User: How can a nanobody grip a surface where greasy side chains lie among charged ones? The target is an FeS-binding protein from Cytophagales, possibly a single domain of it.

Target: MENKNLRIRINLDRSFHADDLKLRYTLVDTIEDRGIGEVWEEGMGDGYLELNVELDYSEEKVQEINSILASLGLKESTELFLEELE

Starting nanobody: QVQLVESGGGLVQAGGSLRLSCAASGRTSSILVMGWFRQAQGKEREFVATIFVEGGSTYYTNSVKGRFTISRDDATNTVYLQMNSLKPEDTAIYYCAAFVLIGRDPGGKRVYEVYWGQGTQVTVSS

Modelled complex:
Amino acid sequence: MENKNLRIRINLDRSFHADDLKLRYTLVDTIEDRGIGEVWEEGMGDGYLELNVELDYSEEKVQEINSILASLGLKESTELFLEELE
Amino acid sequence: QVQLVESGGGLVQAGGSLRLSCAASGRTSSILVMGWFRQAQGKEREFVATIFVEGGSTYYTNSVKGRFTISRDDATNTVYLQMNSLKPEDTAIYYCAAFVLIGRDPGGKRVYEVYWGQGTQVTVSS
Repeated sequence: MENKNLRIRINLDRSFHADDLKLRYTLVDTIEDRGIGEVWEEGMGDGYLELNVELDYSEEKVQEINSILASLGLKESTELFLEELE
Repeated sequence: QVQLVESGGGLVQAGGSLRLSCAASGRTSSILVMGWFRQAQGKEREFVATIFVEGGSTYYTNSVKGRFTISRDDATNTVYLQMNSLKPEDTAIYYCAAFVLIGRDPGGKRVYEVYWGQGTQVTVSS
């Protein structure tokens, strides 16, 4: 009912390394395997990775994403942006 | 098992152009991302450009934006790096990389690996 986009931006504080894709794909896999949402767009640049997740918004889903980020040691380096679709 | 073979490196004068190629062979159906990294003497290997197989999105390090273009031929699993307006600072060994889904571990988690080519030297003289 509250279908929204959650943009997740992970700051690496260094030049991107190829093994950083493992982190990104692990995050994608966990989000989708837990049914939190669907990753539909991905981005990267100098020193950051970014995901766009379409989800039926709830505070529980955002807390679950924060828990996943914390378990990967990423909570302090990650920014979340909740946006309207379209 | 993915094997990557780079070609197209060489010596070129500043302002010139080169086109690098990277042919992937082996179990290529599970390649998710291909890209180029480079390593100048005495420096760490650094990101240059990537292309995602699904969707075809491309990304570049800031120092090459507007000068380098990555592209991919789906039929041949070959990735190209068109390098224009070359500068002496672009001198490095250029490595092709492939990010591949190789399977699942005993707990069911997906396992990924990065495969590298042997590299091709690019030297830009002033």

Advisor: It has to cover the nonpolar atoms without cutting charges off from water, unless it supplies a partner. Here the target presents a helical stretch from Ala18 to Asp29, a strand carrying Met44, and neighboring loops. Nothing that follows is measured; every structure and effect is a prediction. Numbering runs sequentially along each chain, not by an antibody scheme.

User: Is F99K, in the binder's CDR3, expected to increase affinity?

Advisor: No, a large decrease is expected. Phe99 rests against the target's Leu21, Lys22 and Tyr25, while the lysine variant yields no reliable model of the complex. Burying a positive charge beside Lys22 is probably costly. The starting sequence remains the working design.

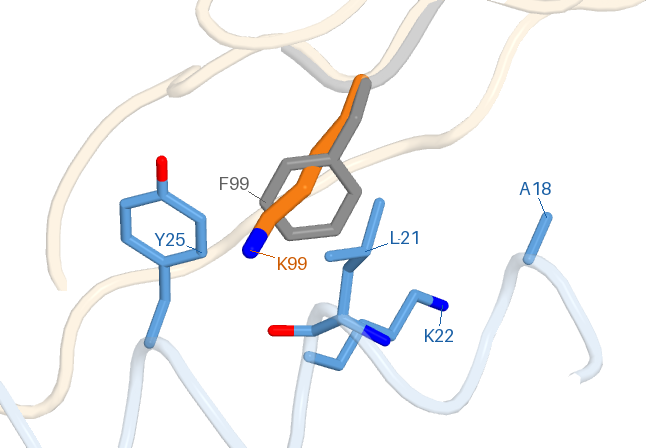
F99K overlaid on the earlier pose near target Leu21, Lys22 and Tyr25, with the old side chain gray, the new one orange and target residues blue. Only one of the repeated predictions is pictured each time, with dashes for its possible hydrogen bonds; the text counts only contacts that most of the models share.

User: What's the verdict on T50V in CDR2 together with V114I in CDR3?

Advisor: Favorable: stronger binding is predicted, and the pair enters the working design. Val50 meets the target's Met44 as threonine did, with a methyl replacing the hydroxyl. Ile114 keeps valine's contact with target Ala18 and also reaches Asp19 and Lys22, though binder Phe37 loses target His17. Added nonpolar contact may explain the gain, but neither edit can be credited alone.

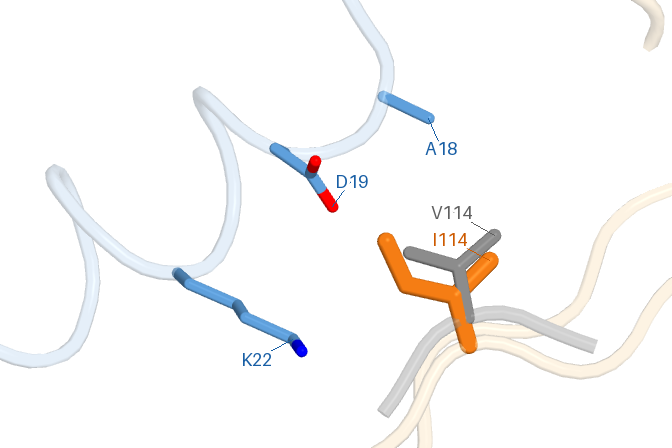
V114I beside target Ala18, Asp19 and Lys22.

User: If we swap in Y59H, in CDR2, does the binder hold on any differently?

Advisor: Not really; the predicted hold is about the same, so Tyr59 stays. Both rings lie against the target's Gly43 and Met44. Tyrosine hydrogen-bonds to the backbone of Glu42 and histidine to that of Met44, apparently an even trade.

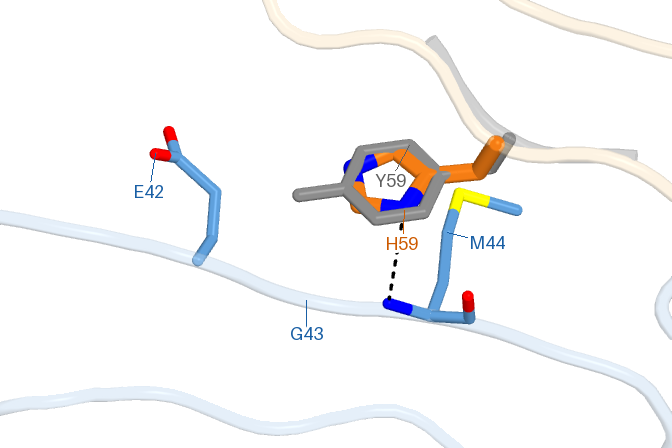
Y59H beside target Glu42, Gly43 and Met44.

User: True or false: V33F, in CDR1, would boost affinity.

Advisor: False; predicted affinity goes down, and the edit is dropped. Val33 touches the target's Leu21 and Tyr25, but phenylalanine keeps only Leu21. Binder Phe52 also loses target Arg24 and Tyr25, and Ile114 loses Asp19, suggesting that this ring unsettles the surrounding fit.

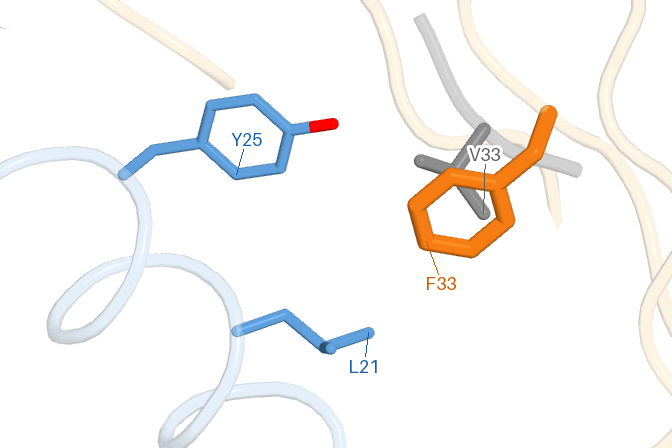
V33F beside target Leu21 and Tyr25.

User: Does the I114E variant bind more tightly than the working design?

Advisor: No, predicted binding is far weaker, so Ile114 stays. Isoleucine covers the target's Ala18, Asp19 and Lys22; with glutamate, no dependable binding arrangement emerges. Any attraction to Lys22 is presumably outweighed by placing a carboxylate against Ala18 and near the negative Asp19.

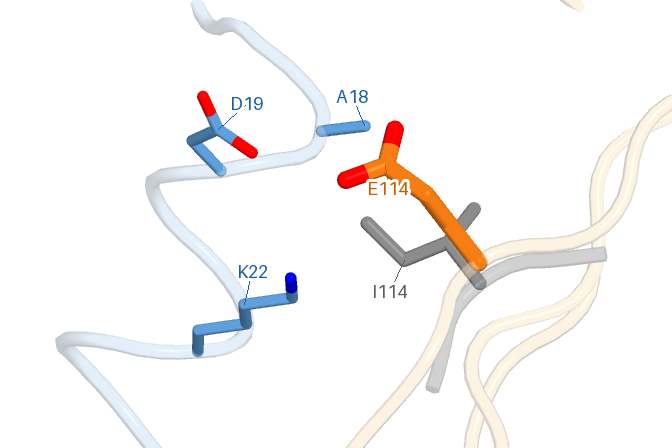
I114E beside target Ala18, Asp19 and Lys22.

User: After F52L, in CDR2, does binding go down?

Advisor: No, it is predicted to stay level, and Phe52 is retained. Its ring sits against the target's Arg24, Tyr25 and Met44, whereas leucine only grazes Arg24, Tyr25 and Glu42. Binder Phe47 loses Met44 as well. The contacts don't explain why this costs so little.

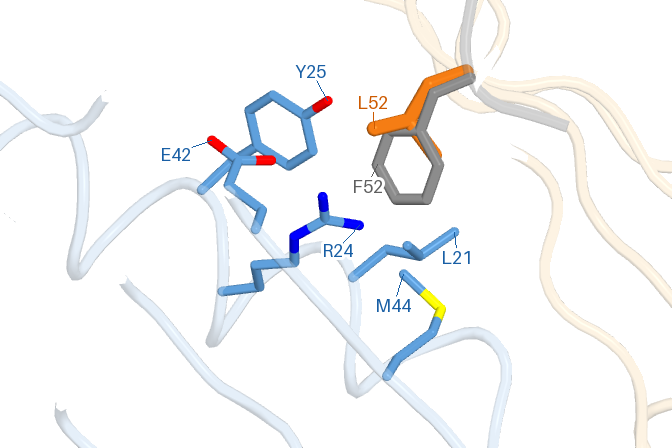
F52L beside target Arg24, Tyr25, Glu42 and Met44.

User: Are V50T and F52M together expected to increase affinity?

Advisor: No, a decrease is expected, and neither is kept. Thr50 still meets the target's Met44, but Met52 merely brushes the Arg24, Tyr25 and Met44 that phenylalanine covers, along with Glu42. The restored hydroxyl, the flexible methionine or both could be responsible.

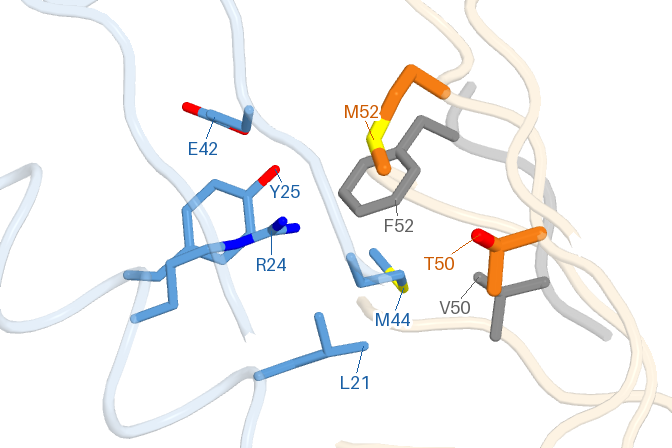
F52M and V50T beside target Arg24, Tyr25, Glu42 and Met44.

User: What's the verdict on L32D, in CDR1?

Advisor: Unfavorable: weaker binding is predicted, so Leu32 stays. Leucine simply leans on the target's Tyr25. Aspartate keeps that contact, hydrogen-bonds to it and forms a salt bridge with Arg24. However, binder Val33 loses target Leu21 and Tyr25, and Phe52 loses Tyr25. The new bonds, even with small gains in CDR3, seem not to repay the lost packing and the cost of stripping water from a carboxylate.

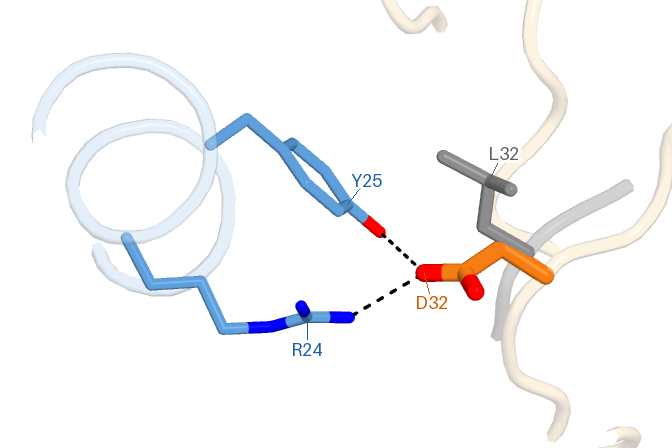
L32D beside target Arg24 and Tyr25.

User: With V33M, does the binder hold on any differently?

Advisor: Yes, it is predicted to lose hold, and Val33 remains. Like phenylalanine, methionine keeps the target's Leu21 but gives up Tyr25, with the same losses at binder Phe52 and Ile114. Being nonpolar is apparently not enough here.

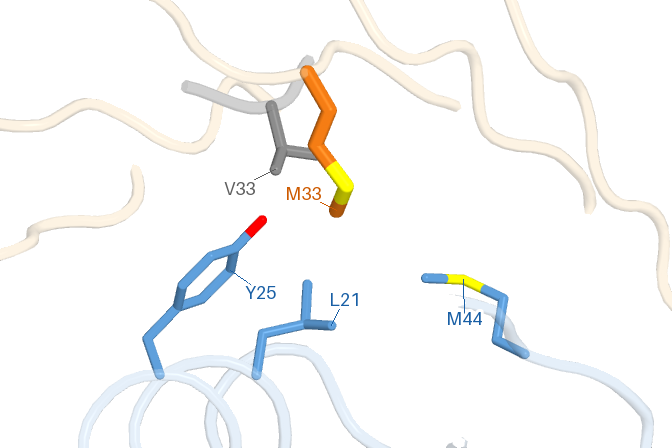
V33M beside target Leu21, Tyr25 and Met44.

User: True or false: Y112R, in CDR3, would boost affinity.

Advisor: False; computed affinity falls, and the edit is set aside. Tyr112 lies against the target's Tyr25 and hydrogen-bonds to Asp29. Arginine still touches Tyr25 and makes a salt bridge with Asp29, while binder Val33 loses Tyr25. Binder Arg110 already pairs with Asp29, so another positive charge may add too little to make up for the ring.

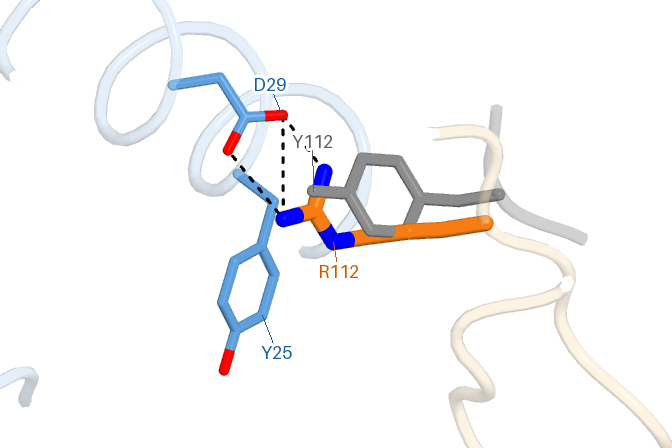
Y112R beside target Tyr25 and Asp29.

User: Does a variant with Y59F and Y112S bind more tightly than the working design?

Advisor: No, modelled binding is weaker, and both are left out. Phe59 stays on the target's strand but cannot hydrogen-bond to Glu42. Ser112 gives up target Tyr25 and Asp29 and hardly reaches Lys22. New contacts from binder Lys109 and Arg110 apparently don't compensate. The missing ring at 112 is a plausible cause, though this pair cannot isolate it.

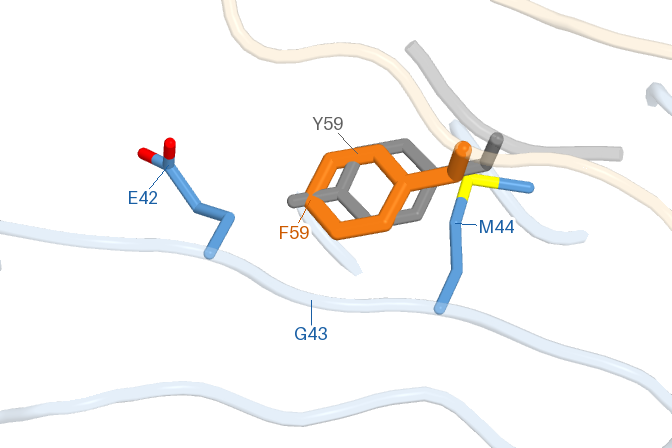
Y59F beside target Glu42, Gly43 and Met44.

User: After Y59N with Y112F, does binding go down?

Advisor: Yes, it is predicted to, so both tyrosines stay. Asn59 touches the target's Met44 and bonds to its backbone, but leaves Glu42 and Gly43. Phe112 meets target Lys22 and Tyr25 without the hydroxyl that bonded to Asp29, and binder Phe52 loses Tyr25. Either edit could account for the decline.

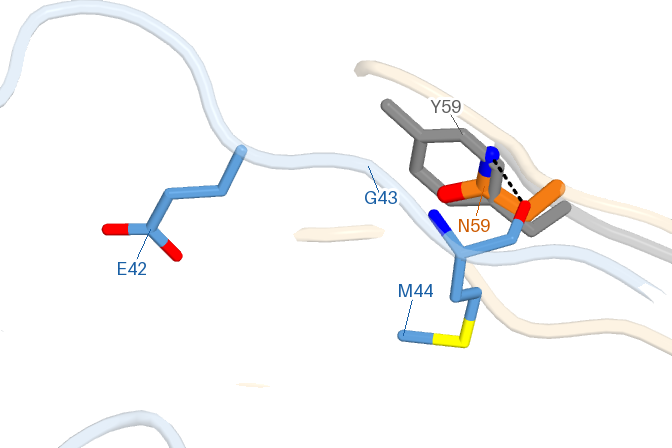
Y59N beside target Glu42, Gly43 and Met44.

User: Is F99L expected to increase affinity?

Advisor: Yes, an increase is expected, and Leu99 joins the working design. It touches the same target residues as phenylalanine: Leu21, Lys22 and Tyr25. Binder Phe37 regains target His17, while Ile114 loses Asp19. So small a shift in contacts explains little; perhaps a compact nonpolar side chain sits more comfortably against the helix.

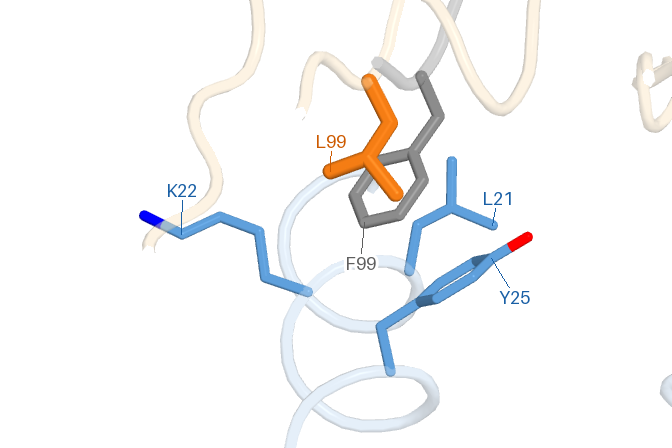
F99L beside target Leu21, Lys22 and Tyr25.

User: What's the verdict on V33W?

Advisor: Favorable: stronger binding is predicted, and it is carried forward. Tryptophan keeps valine's contacts with the target's Leu21 and Tyr25 and adds Ala18. Binder Phe47 and Val50 now reach Leu21, and Phe47 gains a backbone hydrogen bond with target Ser15. In exchange, binder Tyr59 loses Glu42 and Gly43, and Thr61 loses its bond to Asp46. The broad indole seems to span the helix face as phenylalanine and methionine do not, although those are assessed before F99L, which may also matter.

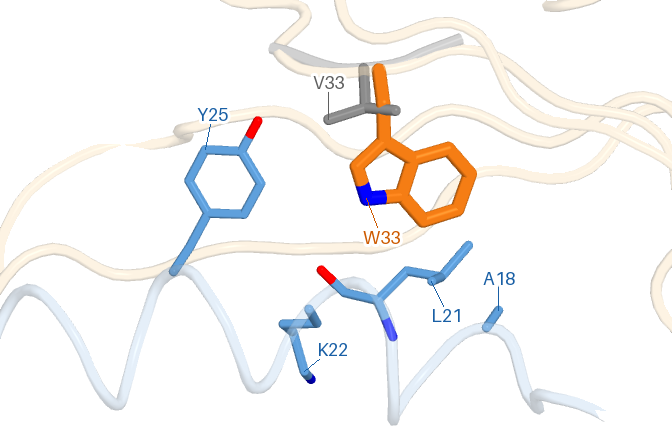
V33W beside target Ala18, Leu21, Lys22 and Tyr25.

User: If we swap in L99E, does the binder hold on any differently?

Advisor: Yes, its predicted hold is far weaker, so Leu99 stays. Leucine now rests on the target's Lys22 and Tyr25, whereas glutamate gives no trustworthy model of the complex. Since lysine also fares badly here, the likely problem is burying a charge of either sign.

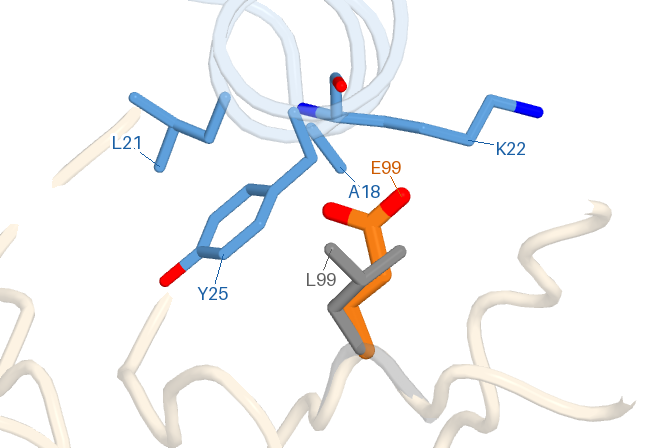
L99E overlaid on the earlier pose near target Leu21, Lys22 and Tyr25.

User: True or false: Y59F alone would boost affinity.

Advisor: False; predicted affinity stays level, and the working design is unchanged. Tyr59 by now touches only the target's Met44. Phenylalanine adds Phe16 and Gly45, while binder Val50 loses Met44. With the Glu42 hydrogen bond already gone, the hydroxyl appears dispensable.

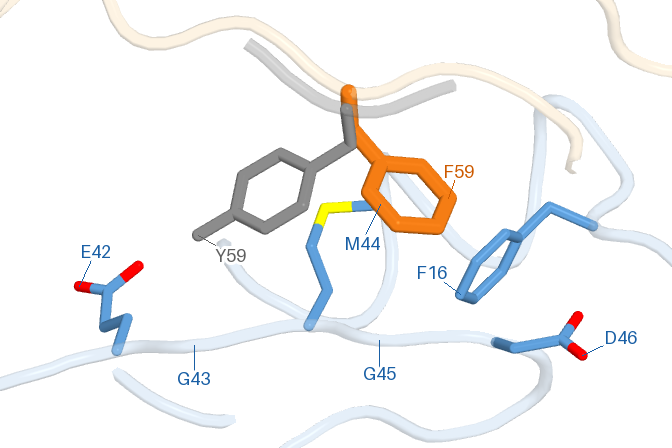
Y59F beside target Phe16, Met44 and Gly45.

User: Does a variant with W33N and F52S bind more tightly than the working design?

Advisor: No, predicted binding is far weaker, and neither is adopted. Asn33 hydrogen-bonds to the target's Arg24 and Tyr25, in place of tryptophan's packing across Ala18, Leu21 and Tyr25. Ser52 leaves Tyr25 and Met44 and scarcely reaches Arg24. Binder Leu99 regains Leu21, but Phe47 and Val50 lose it, and the Ser15 bond disappears. Two small polar residues probably leave too much nonpolar surface uncovered, though their shares cannot be separated.

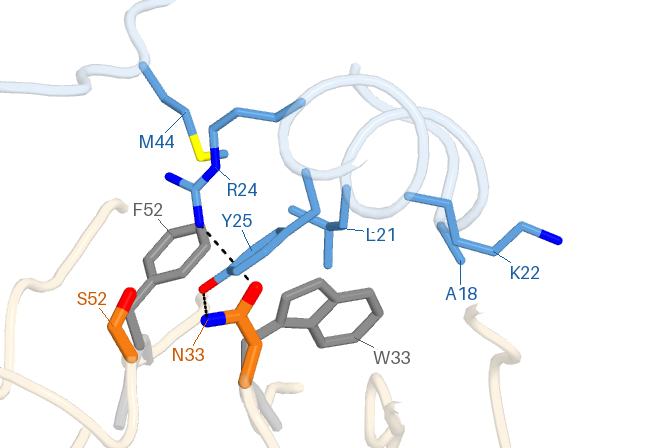
W33N and F52S beside target Ala18, Leu21, Arg24, Tyr25 and Met44.

User: Which design comes out best overall?

Advisor: The one carrying V33W, T50V, F99L and V114I, which is predicted to bind far better than the start and has a confidently modelled interface.

Its sequence: QVQLVESGGGLVQAGGSLRLSCAASGRTSSILWMGWFRQAQGKEREFVAVIFVEGGSTYYTNSVKGRFTISRDDATNTVYLQMNSLKPEDTAIYYCAALVLIGRDPGGKRVYEIYWGQGTQVTVSS

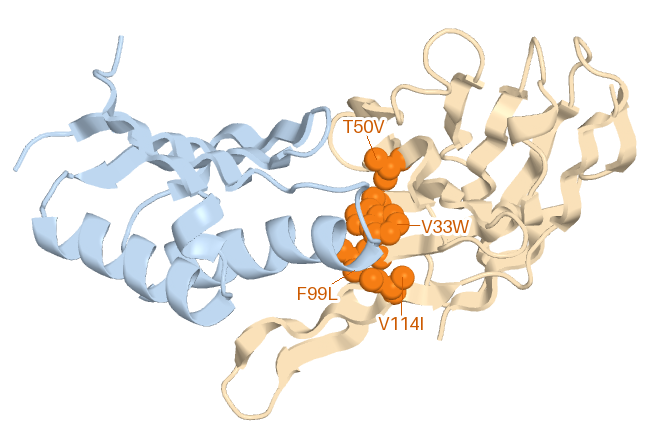
The final complex, with the target pale blue, the binder pale orange and side chains that differ from the start as orange spheres.

User: What does this target want from a binder?

Advisor: The predictions favor close nonpolar cover over the target's Ala18, Leu21, Tyr25 and Met44. On the binder, that means tryptophan at 33, leucine at 32 and 99, and the pairing of Val50 with Ile114, supported by framework Phe37, Phe47 and Trp116. They also favor keeping Tyr112, whose ring meets target Tyr25 while its hydroxyl bonds to Asp29. Binder Arg110 and Asn62 add polar links to target Asp29 and Asp46, though neither is varied. There is some freedom at 52, which accepts phenylalanine or leucine, and at 59, which accepts tyrosine, histidine or phenylalanine.

The predictions argue against either charge at 99, glutamate at 114, phenylalanine or methionine at 33, and small polar residues at 33 and 52 together. They also discourage trading packing around the target's Tyr25 for a salt bridge, as at binder positions 32 and 112.